# An antibody Fv against a Methanosarcina FKBP-type isomerase

The target is an FKBP-type peptidyl-prolyl cis-trans isomerase from Methanosarcina, possibly a single domain of it.

Target sequence: MECGKEKKKILKIAPEEAYGEYKDYLVQKIPLLRLELSEPPEAGERIITPGGKEVKVLDSTETCAILDFNHELAGKTLILEIKLVSIVSKPEI

Starting Fv, numbered sequentially along each chain: VH: EVHLVESGGGLVQPGRSLRLSCAASGFTVSDYRMHWVRQAPGKGLEWVSDIKAGTDSTGYADSVKGRFTVSRDNAKNSLYLQMNSLRGEDTAIYYCAKRGYLAFGGPKTQVDVWGQGTTVTVSS VL: DIQMTQSPILLSASVGDRVTITCRASQSISSYLNWYQQRTNGSPRLLIYAASRLASGVPSRFSGSGSGTDFTLTINSLQPDDEADYYCQQVYTSRPWTFGAGTRLEIK

Structure prediction before any mutation:
């Protein structure tokens, strides 16, 4: 048997076993005055917080931003293709 | 670490076309609003074009509208500027730039990144 | 389009001086005003954003103030490395973003 070469395995990982469900309460409407942004926010753009986390803008008004604090993969089923390229007699971690 | 590298500049005759490239590393180009800004010799900065994150909506300065097209290739993580019907007044150093939004003084990471520029000379 | 009127066009000063550059918008831009430095043969470098916030790595001798239509950049205790062109930029409206015409700061 030509072990591991060109072999592929498809895994489906449900949201609860990956990055969790999408959570509506992590979508928040925050006044622009409290954000002190460098530019007016636009939908689809990302805001960088002081901790370095990137938060997506879903929408904005003249006074507020609608921000999504969910992980970008929240609520998604992951489909992983695992390919074993070679077996070198035992690297396991 | 975030880097932008422009290329594709050169000497070109009026009426011809040229395509500029901007290769991005350290971030995903489709996640950010990307800009082209130019600077004619001895002159100030002039905004040329942008492309929005997510929707790929594009915008152009009046001086280039109808002649220039901005685009990106997500597979190559690159931004492009197609410049058609070039004129002498298009002679400039062309910069690509990434803009990020900072909140509350922001992190110490780079959120305003410019490349080194690529020079376009339109001359007969 | 929002016009940005920057003054002076040329400023000459000595090391240790305090200098002020002004920028006026043709309409209110709230505090959505950036200041850039560009040294000879260099790319633009962000100094100030949101009118008054210091960008990362910028010395505290740089400061910005203003809101609405009138903005200033102040450099305290001028250093030789401050010789450059300075630009304001409004980012209140996109398409276009507009820059001031620039100020050349020369060090005697």
């Amino acid at each position: 048997m030509e072990c591991g070469k060109e072999k592929k395995k498809i895994l489906k990982i449900a949201p609860e076993e990956a990055y969790g469900e999408y959570k509506d309460y992590l979508v928040q409407k925050i006044p622009l005055l409290r954000l002190e942004l460098s530019e007016p926010p636009e939908a689809g753009e990302r805001i960088i917080t002081p901790g370095g986390k990137e938060v997506k803008v879903l929408d904005s008004t003249e006074t507020c931003a609608i921000l999504d604090f969910n992980h970008e993969l929240a609520g998604k089923t992951l489909i992983l293709e695992i390919k074993l390229v070679s077996i070198v007699s035992k690297p396991e971690i | 670490e975030v880097h932008l590298v422009e290329s594709g500049g050169g000497l070109v005759q009026p009426g011809r076309s040229l395509r500029l490239s901007c290769a991005a590393s350290g971030f995903t180009v489709s996640d950010y609003r990307m800009h082209w800004v130019r600077q004619a010799p001895g002159k100030g900065l002039e905004w040329v074009s942008d492309i929005k994150a997510g929707t790929d909506s594009t915008g152009y300065a009046d001086s280039v509208k109808g002649r220039f097209t901005v685009s990106r290739d997500n597979a190559k993580n690159s931004l492009y500027l197609q410049m058609n019907s070039l004129r002498g007044e298009d002679t400039a150093i062309y910069y690509c730039a990434k803009r990020g939004y900072l909140a509350f003084g922001g992190p110490k990471t780079q959120v305003d990144v410019w490349g080194q520029g690529t020079t376009v000379t339109v001359s007969s | 389009d929002i016009q940005m009127t920057q003054s002076p066009i040329l400023l000459s000063a000595s090391v240790g001086d305090r200098v002020t550059i002004t920028c006026r918008a043709s309409q209110s831009i709230s505090s959505y005003l950036n200041w850039y430095q560009q040294r000879t043969n260099g790319s633009p470098r962000l100094l100030i954003y949101a009118a008054s916030r210091l960008a990362s790595g910028v010395p505290s001798r740089f400061s910005g103030s203003g809101s609405g239509t009138d903005f200033t950049l102040t450099i305290n205790s001028l250093q030789p490395d401050d010789e450059a062109d300075y630009y304001c930029q409004q980012v209140y409206t996109s398409r276009p973003w507009t820059f001031g015409a620039g100020t050349r700061l020369e060090i005697k």

None of these binders has been made or assayed, so every structure and binding effect is a prediction.

## The light-chain face and the tip of CDR-H3

The first design is L:Y49F, in the framework (H: and L: mark the binder's heavy and light chains; unprefixed residues are the target's). The starting Fv has no reliable pose, so the tyrosine has no assignable partners. Predicted affinity is essentially unchanged. Removing the hydroxyl leaves the pose unresolved, and the start remains the baseline.

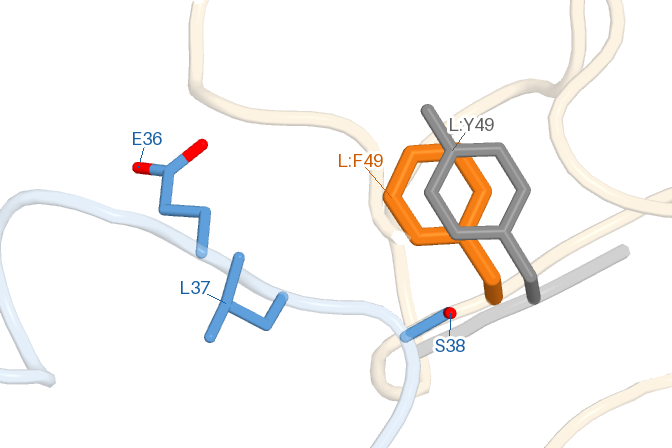
L:Y49F near E36, L37 and S38, with the old side chain gray, the new one orange and target residues blue. Dashes in these pictures mark polar contacts in a single prediction; the text follows the consensus of the predictions, so the two can differ.

Next comes H:F104W + L:N34F, in CDR-H3 and CDR-L1, again at residues without defined contacts. The pair is predicted to boost binding greatly and becomes the baseline. H:W104 lies against L35, T49, P50 and F69, hydrogen-bonds to the R34 backbone, and pairs its main chain with I48. L:F34 rests on S38 and E39. An indole offers both a broad nonpolar face and a hydrogen-bond donor, which plausibly suits this patch, but the two replacements share the credit.

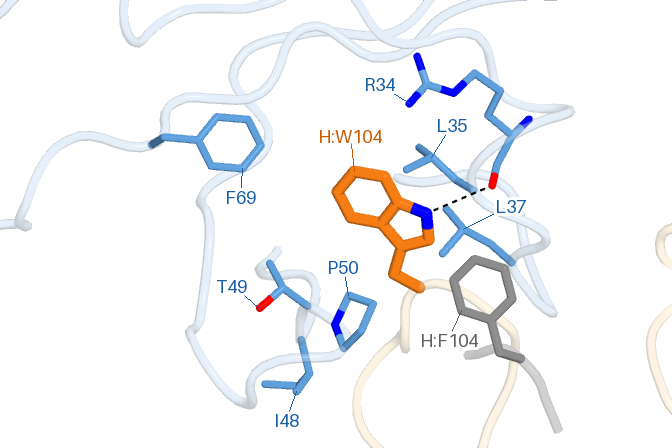
H:F104W amid R34, L35, T49, P50 and F69, with the old binder superposed on the new pose.

H:W104P swaps that tryptophan, which spans L35 to F69, for proline. The design scores below the baseline. Proline touches only E36, and H:G105 and H:G106 lose their backbone bonds to L35 and E36. Without the large ring or a backbone NH, the loop tip probably cannot seat itself.

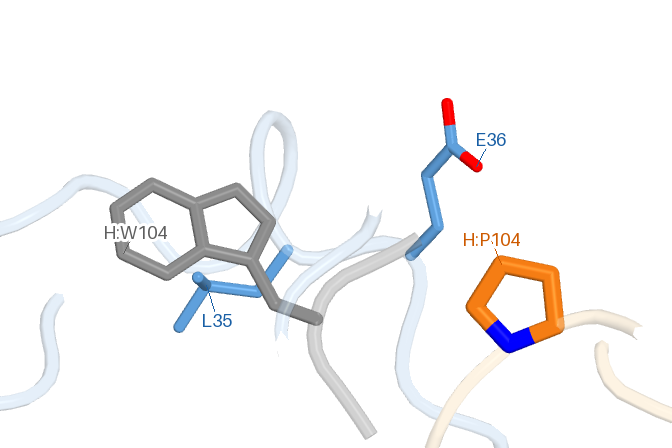
H:W104P beside L35 and E36, with the old binder superposed on the new pose.

In CDR-L2, L:R53L replaces an arginine salt-bridged to E36. Predicted affinity falls. Leucine finds no lasting partner, and the backbone bond from H:G106 to E36 also disappears, suggesting that the charge pair helps hold this stretch against CDR-H3.

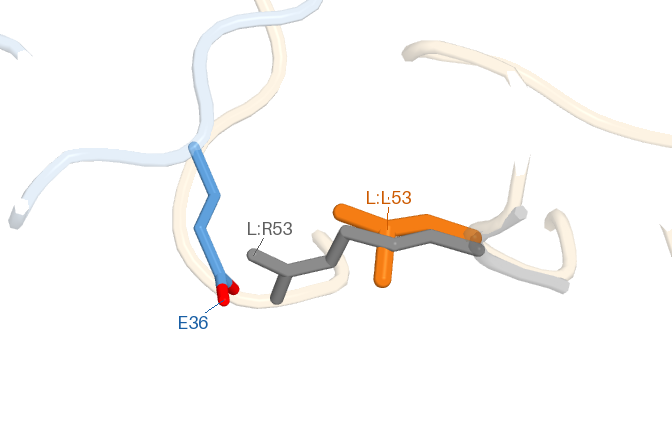
L:R53L and E36, with the old binder superposed on the new pose.

## CDR-H3 and the flanking light-chain loops

H:Y101R changes a CDR-H3 tyrosine that leans on I48. It is predicted to be advantageous and is carried forward. Arginine keeps the I48 contact and adds a salt bridge to E54. The gain likely comes from a side chain with a nonpolar stem and a charged tip, matching both neighbors.

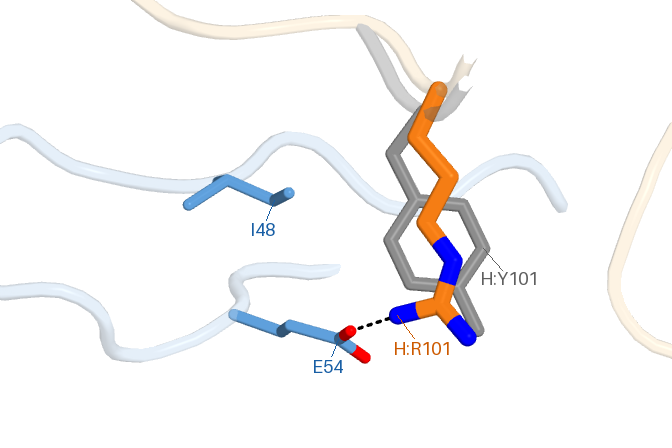
H:Y101R with I48 and E54.

H:W104M + L:V91Y alters the tryptophan, which in this baseline also reaches I30, and a CDR-L3 valine touching E39. This combination is computed to be strongly unfavorable. Methionine retains much of the nonpolar packing but loses I30 and the bond to R34. Tyrosine covers S38 to P40 and bonds to the S38 backbone, while H:R99 stops packing against E39. Either the missing indole or crowding around E39 could be responsible.

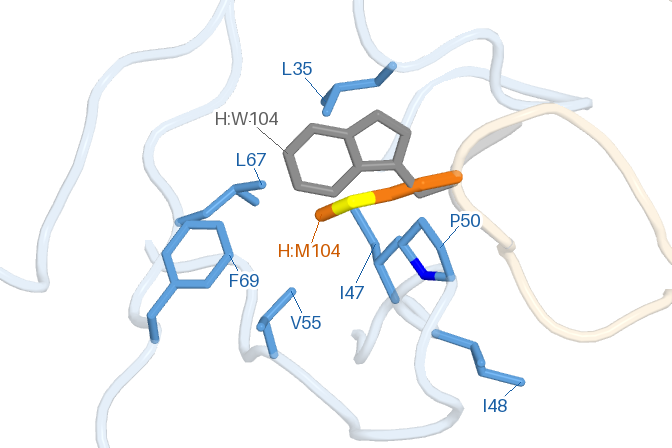
H:W104M among L35, I47, I48, P50 and F69.

H:W104V + L:Y32V replaces the same tryptophan along with a CDR-L1 tyrosine lying across S38, E39 and P40. Predicted affinity falls sharply. No dependable pose remains, perhaps because two broad aromatic surfaces vanish at once, though their shares cannot be separated here.

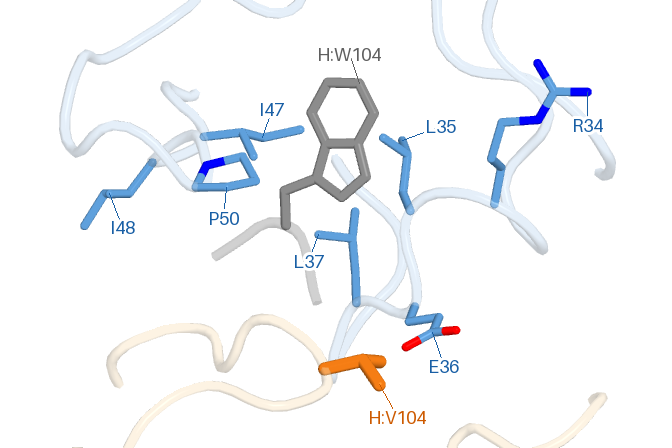
H:W104V near R34, L35, I48 and P50, with the variant superposed on the earlier pose.

Before H:L102K + L:S94L, the heavy-chain leucine contacts E39, P41 and I47 and pairs its backbone with I48, while the CDR-L3 serine hydrogen-bonds to E42. The pair is predicted to be tolerated, without displacing the baseline. Lysine keeps the backbone pairing, bonds to the P40 backbone and forms a salt bridge with E45, but H:R33 loses its own bridge to E45. L:L94 merely rests against E42. Gains and losses appear to cancel.

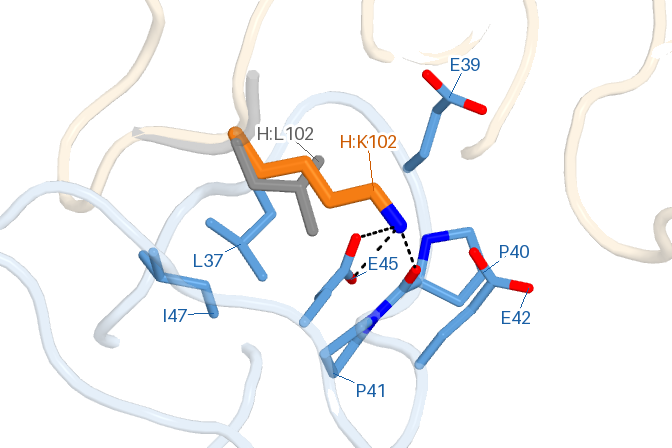
H:L102K surrounded by E39, P40, P41, E45 and I47.

L:W97H acts on a CDR-L3 tryptophan that only grazes E39. The design scores level with the baseline, which stays. Histidine is equally peripheral. H:R33 trades E42 for E39 as a salt-bridge partner and H:T55 meets G44, apparently without net benefit.

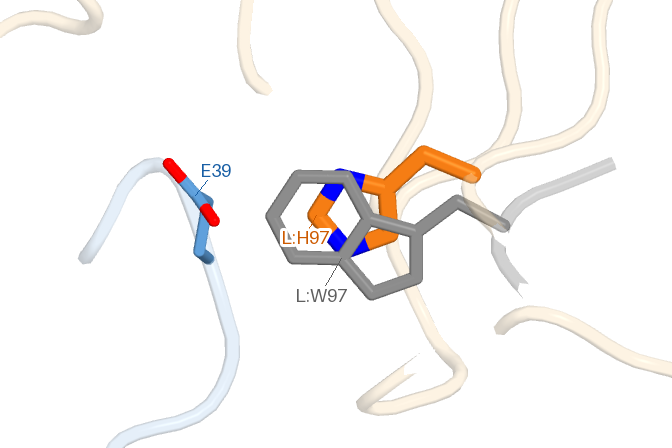
L:W97H next to E39.

## CDR-H3 along the I47–I48 strand

H:L102G removes the side chain that sits among E39, P41 and I47. It is predicted to be severely damaging. Glycine makes only glancing contacts and the pose shifts: H:R101 takes over the backbone pairing with I48, H:W104 loses its bonds to R34 and I48, and H:G105 lets go of L35. A side chain here seems to keep the loop in register.

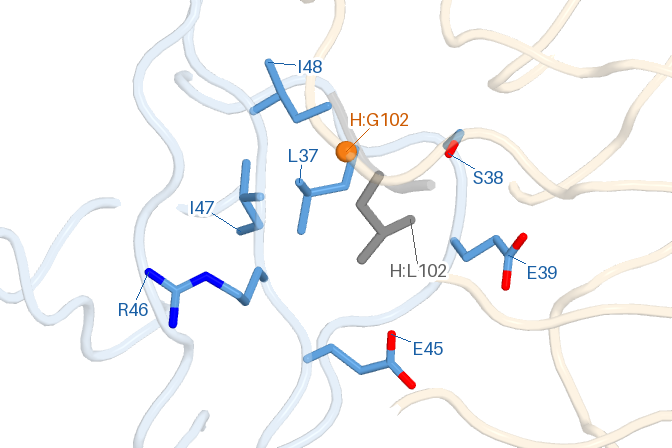
H:L102G near L37, S38, E39, I47 and I48.

H:W104L tries leucine where tryptophan covers I30, L35, T49, P50 and F69. This is predicted to diminish binding. Leucine touches L35, I47 and T49 and keeps the I48 pairing, but misses I30, P50 and F69 and cannot bond to R34. Hydrophobicity alone appears insufficient.

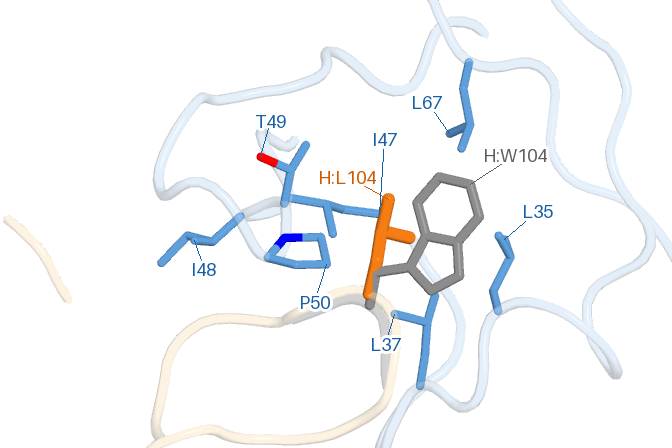
H:W104L with L35, I47, I48, T49 and P50.

H:W104V now replaces that well-packed indole with no accompanying change. The result is computed to be unfavorable. Valine contacts only E36, presumably too short to fill the patch, and L:S94 loses its bond to E42. The drop is smaller than with L:Y32V included, implying that the light-chain replacement carried its own cost.

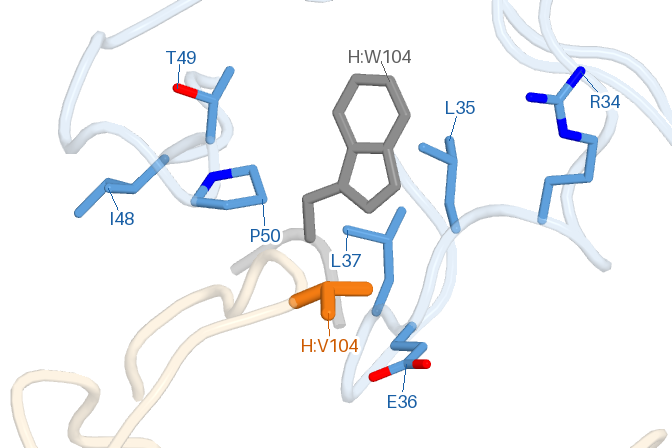
H:W104V near R34, L35, E36 and P50.

H:A103S adds a hydroxyl to an alanine that brushes L35 to L37, I47 and I48. Predicted affinity holds steady, and alanine is kept. Serine makes the same faint contacts, and its hydroxyl seems to find no partner.

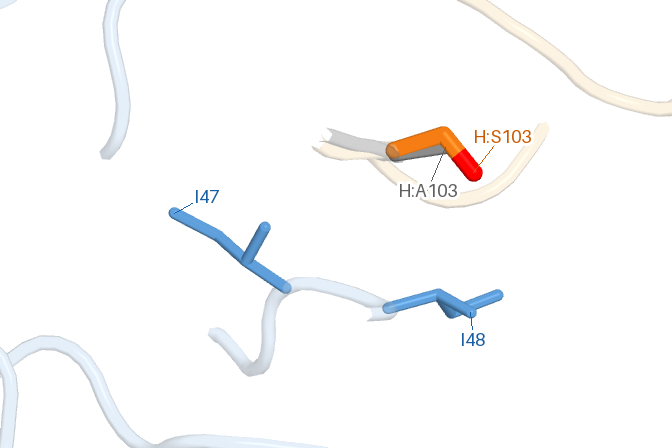
H:A103S beside I47 and I48.

## Around the E36–P40 loop

L:Y32E puts an acid in place of the ring covering S38, E39 and P40. The design scores far below the baseline. It has no credible pose. Lost aromatic packing would fit both this and the earlier valine design, and repulsion from E39 may add to the damage.

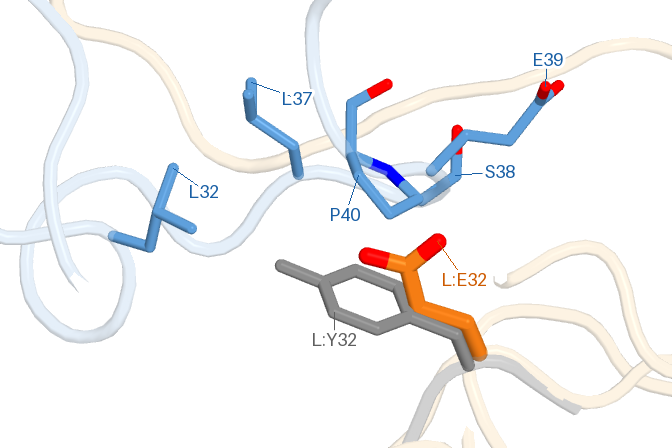
L:Y32E near S38, E39 and P40, with the variant superposed on the earlier pose.

H:R99K + H:L102F changes a CDR-H3 arginine salt-bridged to E39 and the leucine between E39, P41 and I47. Together they are predicted to diminish binding. Lysine hardly reaches E39, and phenylalanine bonds through its backbone to S38 in a shifted pose. H:R101 abandons I48 and E54 for E39, and H:W104 loses its I48 pairing, although H:Y32 gains a bond to E54. A shorter cation or a bulkier ring could have upset the register.

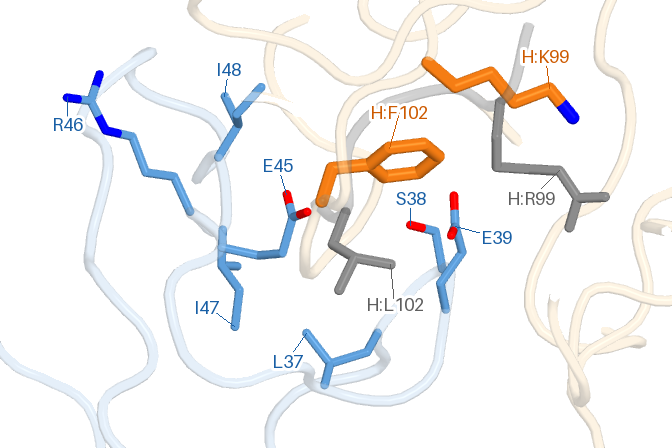
H:R99K + H:L102F near S38, E39, E45, I47 and I48.

L:Y49H revisits the framework tyrosine, which now rests on S38. It is predicted to be tolerated, leaving the baseline in place. Histidine hydrogen-bonds to S38, and H:L102 picks up E45. Trading packing for a polar bond looks like an even exchange.

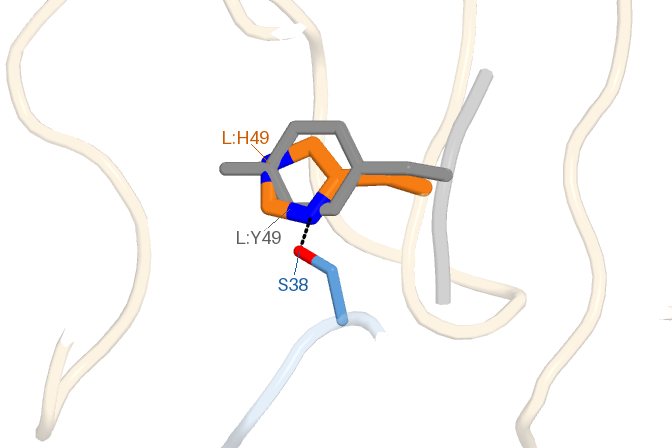
L:Y49H beside S38.

## The heavy-chain side of the interface

H:A103V enlarges the alanine that lightly touches L35 to L37, I47 and I48. Predicted affinity rises, making this the baseline. Valine packs properly against I48, H:L102 reaches E45, and H:R33 exchanges E42 for a salt bridge to E39 and a bond to the P40 backbone. Similar neighboring changes appeared in neutral designs, so the added nonpolar contact, which serine did not supply, is the likelier cause.

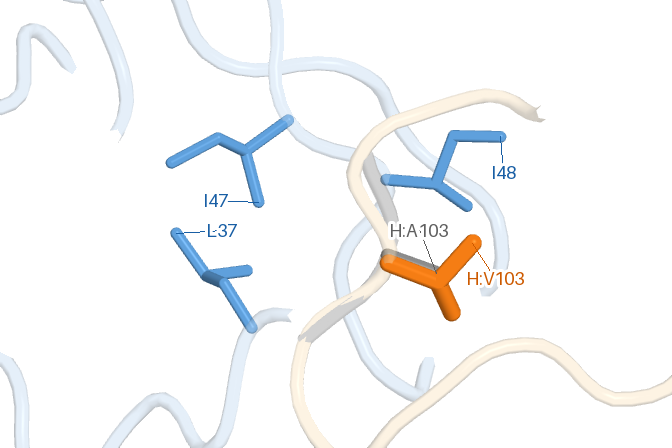
H:A103V with L37, I47 and I48.

H:D31E lengthens a CDR-H1 aspartate that has no persistent target contact. The replacement is computed to be neutral and is not retained. Glutamate likewise engages nothing, probably because the target is out of reach.

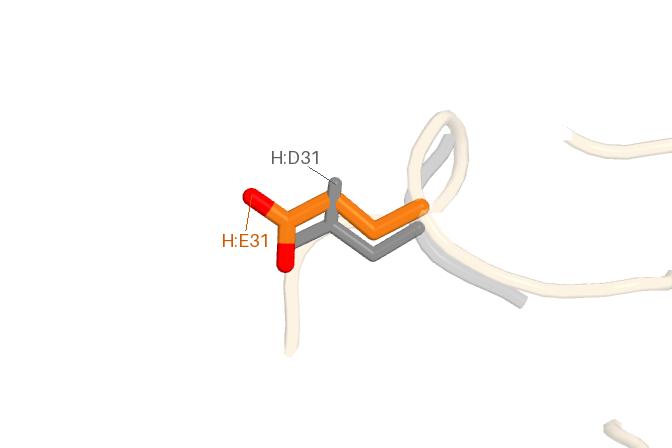
H:D31E, with no target residue close enough to draw.

## What this target asks of a binder

The best design carries H:Y101R + H:A103V + H:F104W + L:N34F. It scores far above the start, with a moderately confident predicted interface.

Final sequence: VH: EVHLVESGGGLVQPGRSLRLSCAASGFTVSDYRMHWVRQAPGKGLEWVSDIKAGTDSTGYADSVKGRFTVSRDNAKNSLYLQMNSLRGEDTAIYYCAKRGRLVWGGPKTQVDVWGQGTTVTVSS VL: DIQMTQSPILLSASVGDRVTITCRASQSISSYLFWYQQRTNGSPRLLIYAASRLASGVPSRFSGSGSGTDFTLTINSLQPDDEADYYCQQVYTSRPWTFGAGTRLEIK

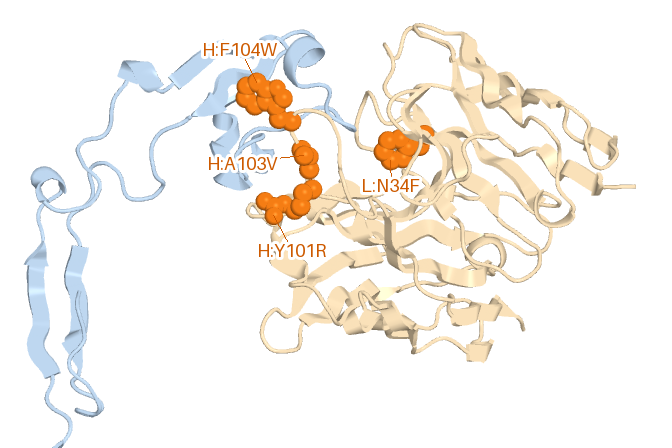
The final complex, with the target pale blue, the binder pale orange and side chains changed from the start as orange spheres.

The predictions favor a CDR-H3 whose backbone pairs with I48, L35 and E36. At H:104 they favor tryptophan, covering I30, L35, T49, P50 and F69 and bonding to R34; every substitute tried there scores lower. H:103 suits a small branched hydrophobe against I48. H:102 needs a side chain such as leucine, with lysine tolerated in one paired design.

Around this core, the models match the target's glutamates with cations: H:R101 with E54, L:R53 with E36, and H:R99 and H:R33 with E39. The H:R33 bridge to E45 and the H:K52 bridge to E42 fit the pattern, though neither binder residue was varied. The S38–P40 loop favors an aromatic cover from L:Y32, with L:F34 alongside, while L:49, L:97 and H:31 accept the replacements tried.

The predictions argue against shrinking H:W104, placing glycine at H:102, putting an acid at L:32, or removing the charge at L:53. They also caution against any change that pulls CDR-H3 out of register with I48, even when it creates new contacts elsewhere.